Minibinder variants against a bacterial HNH endonuclease

Target, a bacterial HNH endonuclease: MSHTRISPALRQAVAERSGHRCSYCQTAESITGSLFTVDHIVPESLGGQTALDNLCLACWECNLLKHDRIIATDPETGATVRLFNPNTQAWREHFSWQMVGLLIVGLTSTGRATVNAIRLNRPALVNARRLWIQIGSHPPQD

Starting binder: MEENWTPEEKELHALIRAVLEKYIPPDNSHGVTDEDFDKAKAELRELAAKFPDVVKRNTYIYLALVFMGIEVN

Every structure and outcome here is a computer prediction, and none has been confirmed by experiment.

Step 1. What is the verdict on p.Arg17Lys, in the binder's first helix: a help, a hindrance, or neither? Result: Neither, really, as predicted binding is about the same. Arg17 only grazes target Gly33, and the lysine keeps the positive charge without finding a steady partner, so there seems little to lose. The starting design remains the current lead.

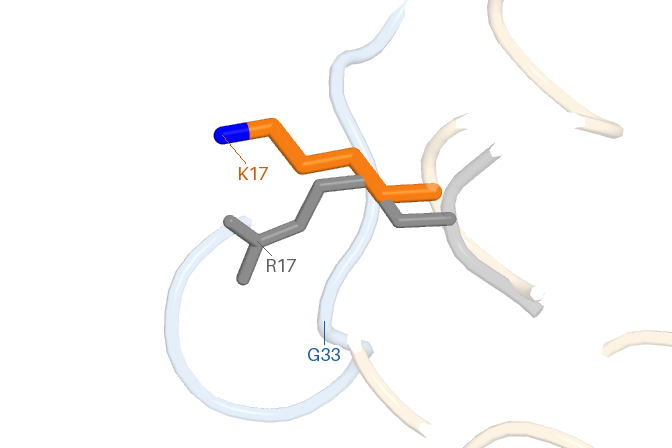
Binder mutation p.Arg17Lys near target Gly33, with the old side chain in gray, the new one in orange and the target in blue. Only one of the repeated predictions is pictured each time, with dashes for its possible hydrogen bonds; the text goes by what most predictions agree on, which may be fewer bonds.

Step 2. Would a variant with p.Phe67Met, in the fourth helix, lose its grip on the target? Result: Yes, its grip is predicted to loosen. Phe67 nestles among target Thr27, Thr32, Phe36, Cys59, Leu125, Ala128 and Trp132, whereas the methionine variant cannot be placed reliably. A flexible chain probably fills this largely hydrophobic pocket less well than a flat ring. Phe67 stays.

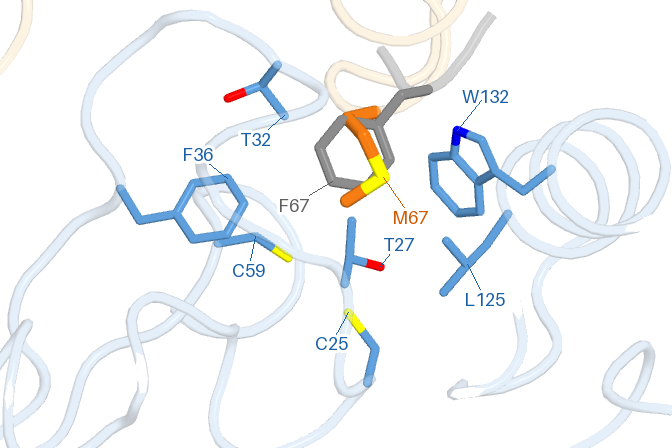
Binder mutation p.Phe67Met among target residues including Phe36, Cys59, Leu125 and Trp132.

Step 3. Should I worry that the loop mutation p.Thr33Met might wreck binding? Result: No, it seems to leave predicted binding alone. Either side chain only brushes target Leu64. Nearby, binder Ser29 gains hydrogen bonds to target Thr4 and His40, while binder Asn28 leaves target Ile6. These shifts bring no clear advantage, and the current lead stands.

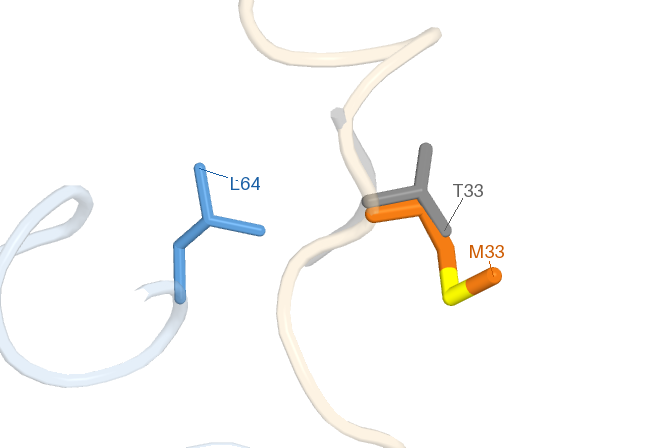
Binder mutation p.Thr33Met beside target Leu64.

Step 4. Does p.Asp34Gln, in the second helix, weaken binding? Result: No, it is predicted to strengthen it greatly. Both residues rest against target Leu64, and a neutral amide may suit that greasy neighbour better than a charged carboxylate. Elsewhere, binder His13 gains a hydrogen bond to the backbone of target Thr32, and binder Arg17 settles against target Gly33 and Ser34, though binder Phe67 loses touch with target Thr32 and Trp132. The contacts do not fully explain so large a gain. This variant becomes the current lead.

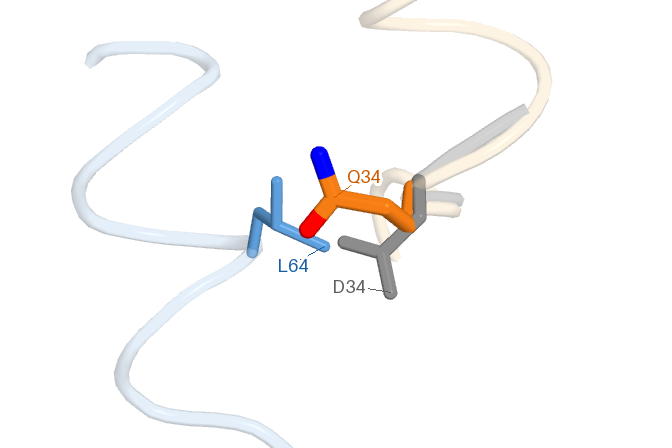
Binder mutation p.Asp34Gln beside target Leu64.

Step 5. Is p.Leu20Met, in the first helix, a help, a hindrance, or neither? Result: Neither, by the prediction. Leu20 lies against target Thr32, Ser34 and Trp60, and methionine retains Ser34 and Trp60. Either hydrophobic side chain appears able to cover this patch. The current lead keeps its leucine.

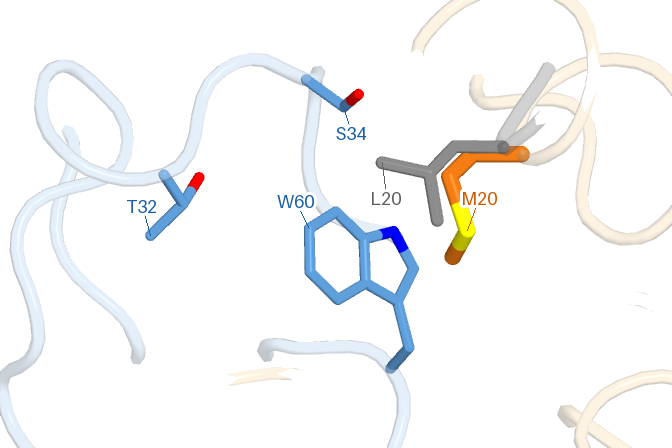
Binder mutation p.Leu20Met with target Thr32, Ser34 and Trp60.

Step 6. If the loop variant p.Gly31Gln were made, would it lose grip? Result: Yes, its grip is expected to loosen. Gly31 just skims target Asn63, while glutamine leans on target His3 and hydrogen bonds to it. However, binder His13, Arg17 and Pro26 lose contacts with target Thr32, Ser34 and Leu35, respectively. Glycine may permit a loop shape that seats the rest of the binder better, and it is retained.

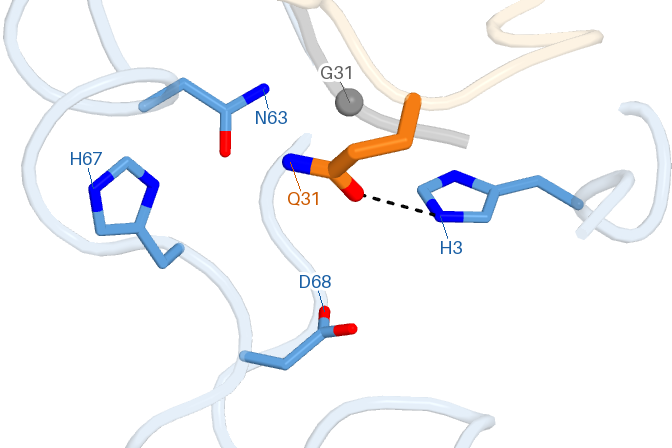
Binder mutation p.Gly31Gln with target His3, Asn63, His67 and Asp68.

Step 7. I'm worried that p.Asp27Ser, in the same loop, might wreck binding. Should I be? Result: No, modelled binding hardly changes. Asp27 forms a salt bridge with target Arg5. Serine offers that arginine a hydrogen bond instead, and its backbone bonds to the backbone of target Ile6, which may make up for the lost charge pair. The mutation is not carried forward.

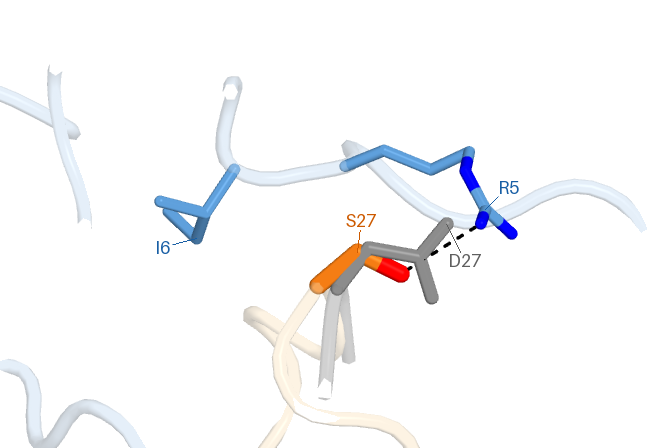
Binder mutation p.Asp27Ser with target Arg5 and Ile6.

Step 8. Does combining p.Thr33Met in the loop, p.Phe37Lys in the second helix and p.Leu63Thr in the fourth weaken binding? Result: Yes, predicted binding falls sharply. Met33 remains at the fringe of target Leu64. Binder Lys37 keeps the ring's contacts with target Trp60, Glu61 and Leu64, adding a salt bridge to Glu61. Binder Thr63 hydrogen bonds to target Trp132 but no longer reaches target Ile31 or Ala128. The new polar bonds may not repay the loss of hydrophobic bulk, although no single mutation can be blamed. None is kept.

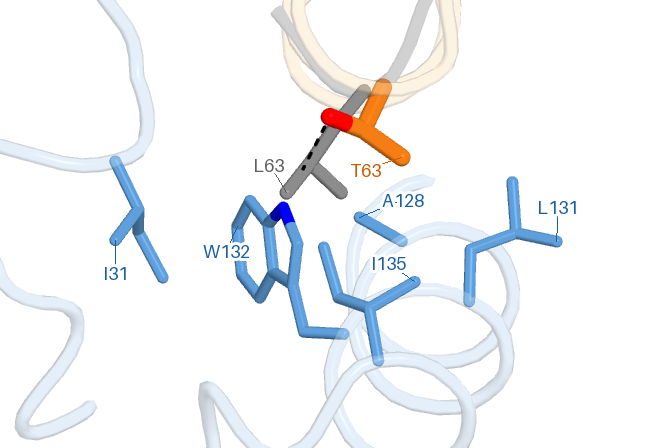
Binder mutation p.Leu63Thr with target Ile31, Ala128, Leu131, Trp132 and Ile135.

Step 9. Could you give a verdict on p.Leu63His alone: help, hindrance, or neither? Result: A help to predicted binding. Like leucine, histidine meets target Leu131 and Trp132, but it exchanges target Ile31 and Ala128 for Ile135. Binder Tyr60 also gains hydrogen bonds to the target backbone at Ile31 and Gly33, and binder Phe67 regains target Trp132. The flat ring may fit along this target helix in a way that lets its neighbours settle. This is now the current lead, with Gln34 and His63.

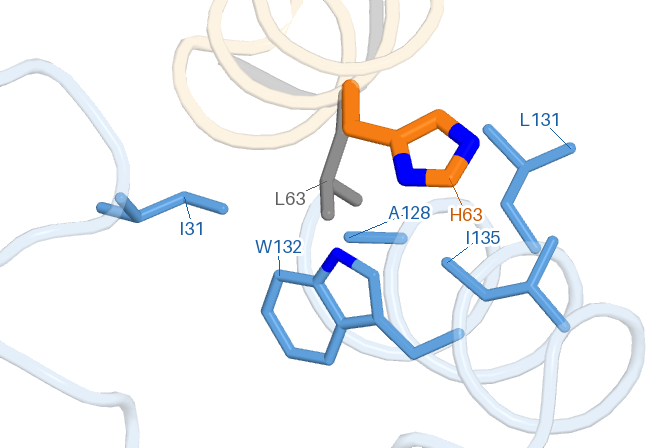
Binder mutation p.Leu63His with target Ile31, Ala128, Leu131, Trp132 and Ile135.

Step 10. Would the binder lose grip with p.Arg17Glu in the first helix plus the loop mutations p.Ser29His and p.Gly69Glu? Result: Yes, its predicted grip loosens greatly. In the current lead, Arg17 hydrogen bonds to the backbone of target Gly33, binder Ser29 sits lightly by target Thr4, Arg5, His40 and Glu44, and binder Gly69 skims target Ala124. The variant has no dependable placement, so its contacts are unknown. A glutamate side chain cannot donate arginine's hydrogen bond, and the larger loop residues may crowd the target, but these possibilities cannot be separated. The set is dropped.

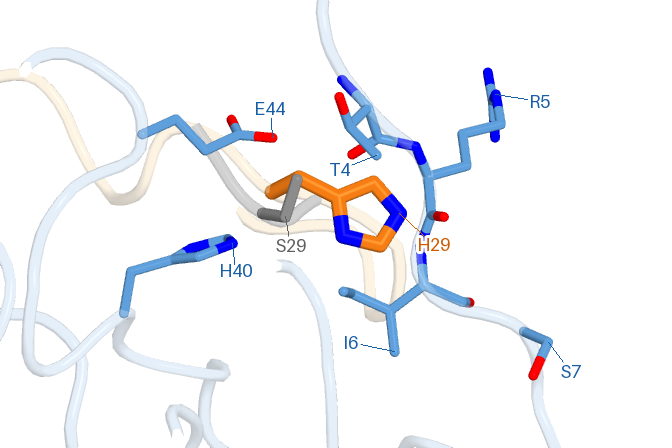
Binder mutation p.Ser29His, laid onto the earlier design's pose, with target residues including Thr4, Arg5, His40 and Glu44.

Step 11. Is there reason to fear that p.Tyr62His, in the fourth helix, spoils binding? Result: No, computed binding is much the same. Tyrosine rests on target Leu131, which the smaller histidine scarcely reaches, suggesting that this particular contact contributes little. Tyr62 stays in the current lead.

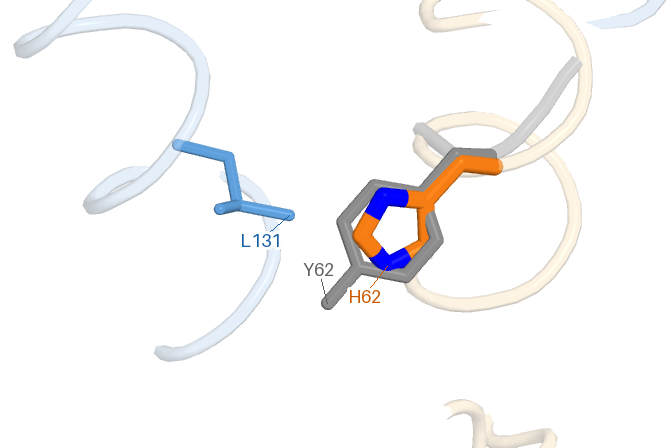
Binder mutation p.Tyr62His beside target Leu131.

Step 12. Does the loop mutation p.His30Asn weaken binding? Result: No, binding looks unaffected in the prediction. His30 lies against target His3, whereas asparagine makes only glancing contact with target His3 and Glu44. The contact between the histidines appears dispensable. The current lead is unchanged.

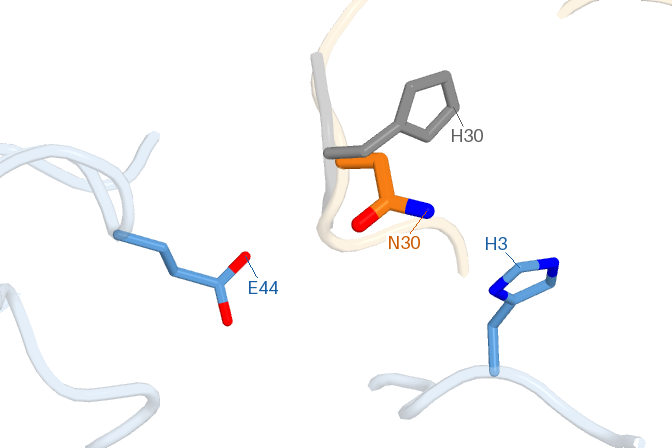
Binder mutation p.His30Asn with target His3 and Glu44.

Step 13. How should the loop mutation p.Val32Tyr be judged: a help, a hindrance, or neither? Result: A hindrance to modelled binding. Val32 fits against target Trp60, Asn63 and Leu64, with a backbone hydrogen bond to Asn63. Tyrosine keeps Trp60 and Leu64 and bonds to the Trp60 backbone, but loses Asn63. Its bulk probably prevents the loop from sitting as snugly. Valine is retained.

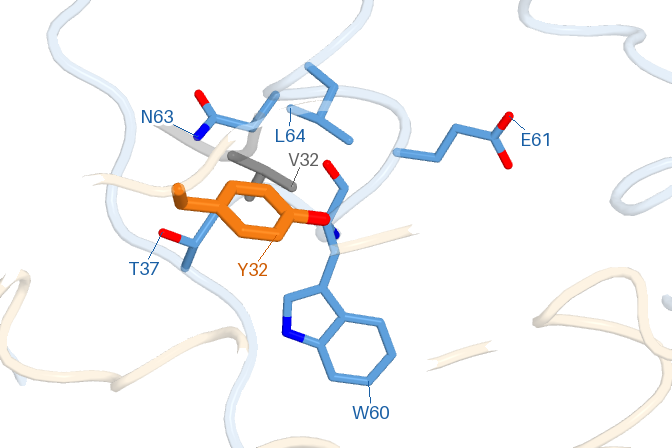
Binder mutation p.Val32Tyr with target Thr37, Trp60, Glu61, Asn63 and Leu64.

Step 14. If p.Val66Lys were made in the fourth helix, would the binder lose grip? Result: Yes, a much looser grip is predicted. Val66 sits against target Asn127, Ala128 and Leu131, and lysine holds on to Leu131 alone. The binder's first helix also loses contacts with target Thr32 and Gly33. A long, charged side chain seems poorly suited to this close, mostly nonpolar patch. The current lead keeps Val66.

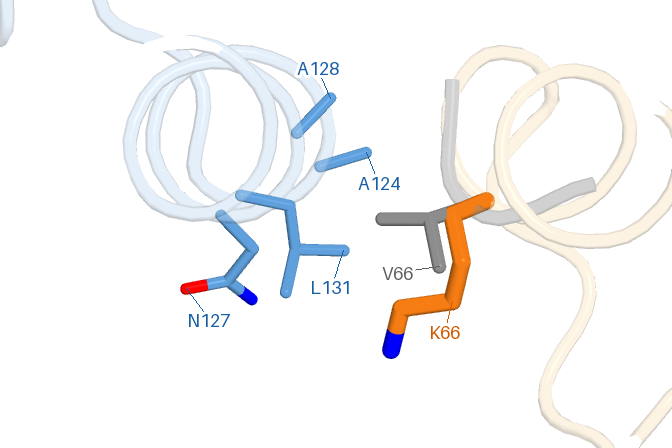
Binder mutation p.Val66Lys with target Ala124, Asn127, Ala128 and Leu131.

Step 15. Should I be worried about combining p.Asp27Lys and p.His30Asn in the loop with p.Phe67Asn in the fourth helix? Result: Yes, binding is predicted to worsen greatly. No trustworthy arrangement of the complex emerges. Lysine puts a positive charge where Asp27 pairs with target Arg5, and binder Asn67 offers a small polar group to the pocket around target Phe36 and Trp132. Since p.His30Asn alone is neutral, the other two are the likelier causes, in unknown shares. The current lead stands.

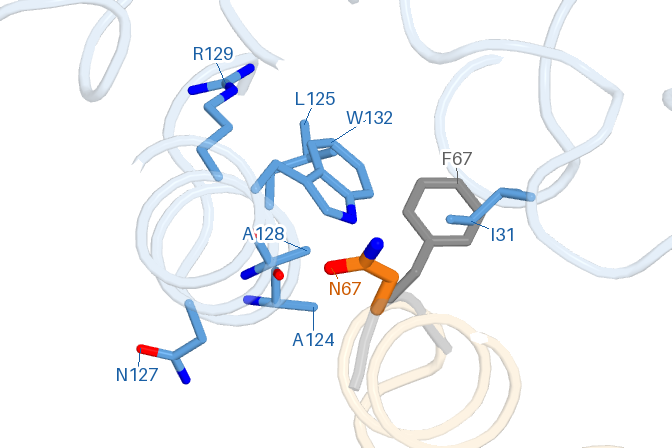
Binder mutation p.Phe67Asn, laid onto the earlier design's pose, with target residues including Ile31, Leu125, Ala128 and Trp132.

Step 16. Does p.Tyr60Phe, in the fourth helix, weaken binding? Result: No, predicted binding holds about level. Tyr60 hydrogen bonds to the target backbone at Ser30, Ile31 and Gly33. Phenylalanine lacks the hydroxyl and loses these bonds, but still lies against target Ile31 and Thr32. The bonds may add little because water can satisfy the same groups. The mutation is not adopted.

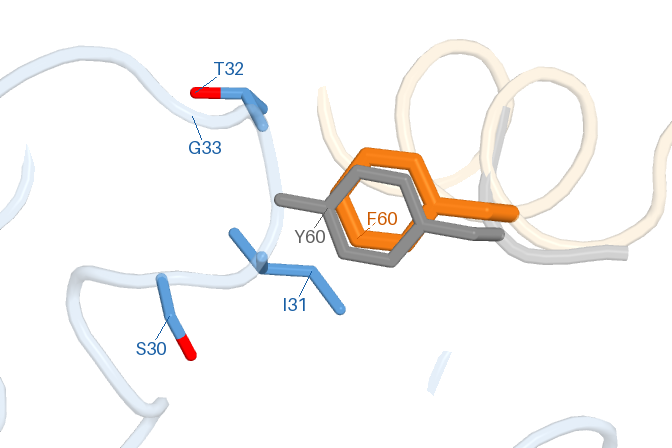
Binder mutation p.Tyr60Phe with target Ser30, Ile31, Thr32 and Gly33.

Step 17. What is the verdict on p.Arg17Asp, p.Ser29Ala and p.Phe67Met together: help, hindrance, or neither? Result: A large hindrance to predicted binding. The variant cannot be positioned with any certainty. It gives up the first-helix arginine that bonds to target Gly33, a loop hydroxyl near target Thr4, and the fourth-helix ring that fills the hydrophobic pocket. Step 2 makes p.Phe67Met a likely contributor, though the others may add to the loss. All three are discarded.

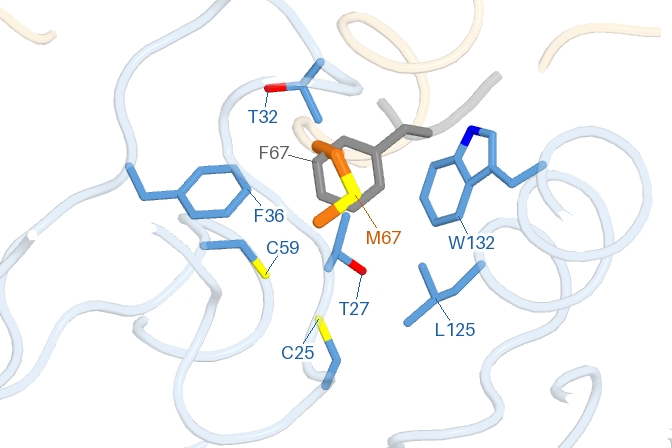
Binder mutation p.Phe67Met with target residues including Thr27, Phe36, Cys59, Leu125 and Trp132.

Step 18. Would a variant with the loop mutations p.Ile24Leu and p.His30Asp, plus p.Tyr60Arg in the fourth helix, lose grip? Result: No, its grip is predicted to tighten. Leu24 rests on target Trp60 just as isoleucine does. Binder Asp30 stays against target His3 and adds a hydrogen bond to it, despite lying near the like-charged target Glu44. Binder Arg60 gives up tyrosine's bonds to the target backbone and only brushes Ser30 and Ile31 there. These mixed changes do not clearly explain the gain, and no mutation can take the credit alone. All three enter the current lead.

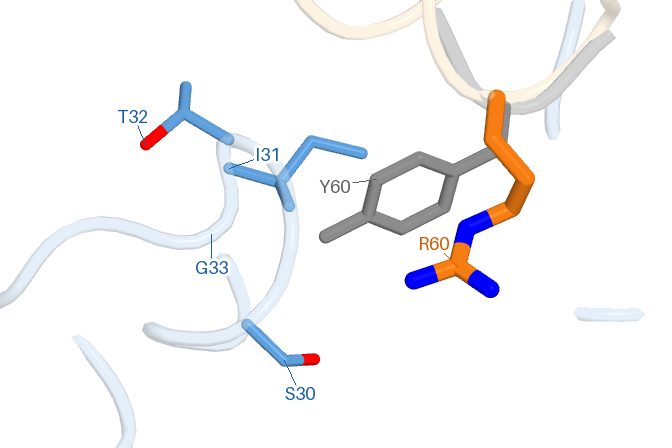
Binder mutation p.Tyr60Arg with target Ser30, Ile31, Thr32 and Gly33.

Step 19. Need I worry that p.Glu21Leu, in the first helix, might wreck binding? Result: No, it seems to leave modelled binding alone. Glu21 has no steady partner on the target, and leucine only just reaches target Ser34. Binder His13 and Asp30 lose their hydrogen bonds to target Thr32 and His3, respectively, which suggests that neither bond is essential. Glu21 stays.

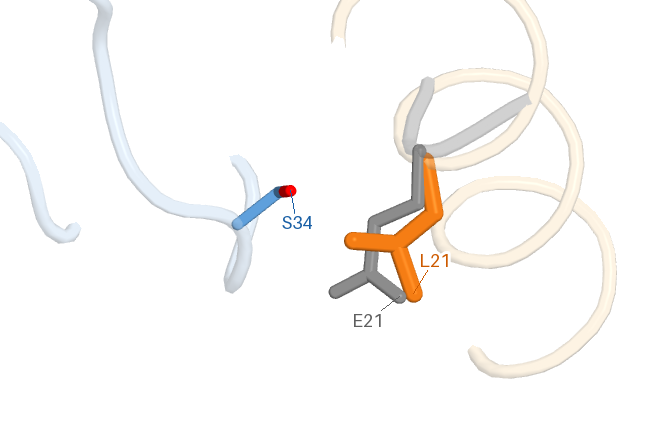
Binder mutation p.Glu21Leu beside target Ser34.

The best design overall is the variant from step 18, which carries p.Ile24Leu, p.His30Asp, p.Asp34Gln, p.Tyr60Arg and p.Leu63His. It ranks far above the starting design, and its interface is predicted with confidence.

Final binder: MEENWTPEEKELHALIRAVLEKYLPPDNSDGVTQEDFDKAKAELRELAAKFPDVVKRNTRIYHALVFMGIEVN

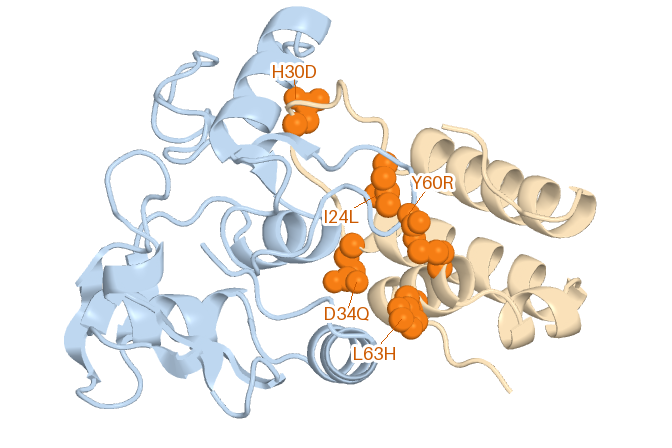
The whole final complex, with the target in pale blue, the binder in pale orange and the side chains that differ from the start as orange spheres.

What does this target want from a binder? The predictions favor close, mostly hydrophobic coverage of two neighbouring surfaces. One is the pocket lined by target Phe36, Cys59, Leu125 and Trp132, together with the helix face beside it. Here they favor an aromatic Phe67 in the pocket, a compact Val66 against target Ala128 and Leu131, and histidine over leucine at binder position 63. The other surface centres on target Trp60 and Leu64 and is covered by binder Leu20, Leu24, Val32, Phe37 and Met68. At its edge, neutral glutamine in place of aspartate at binder position 34 gives the largest predicted gain of any step.

Polar contacts look more negotiable. Target Arg5 accepts either aspartate or serine at binder position 27, and binder positions 30, 60 and 62 tolerate substitutions that remove contacts. Extra hydrogen bonds or salt bridges do not by themselves signal a better design.

The predictions disfavor methionine in place of the ring at binder position 67, lysine at 66, and bulkier residues at loop positions 31 and 32. They also suggest caution with acidic residues at binder position 17, lysine at 27 or 37, and threonine at 63, although these appear only in combinations and their individual effects remain unknown.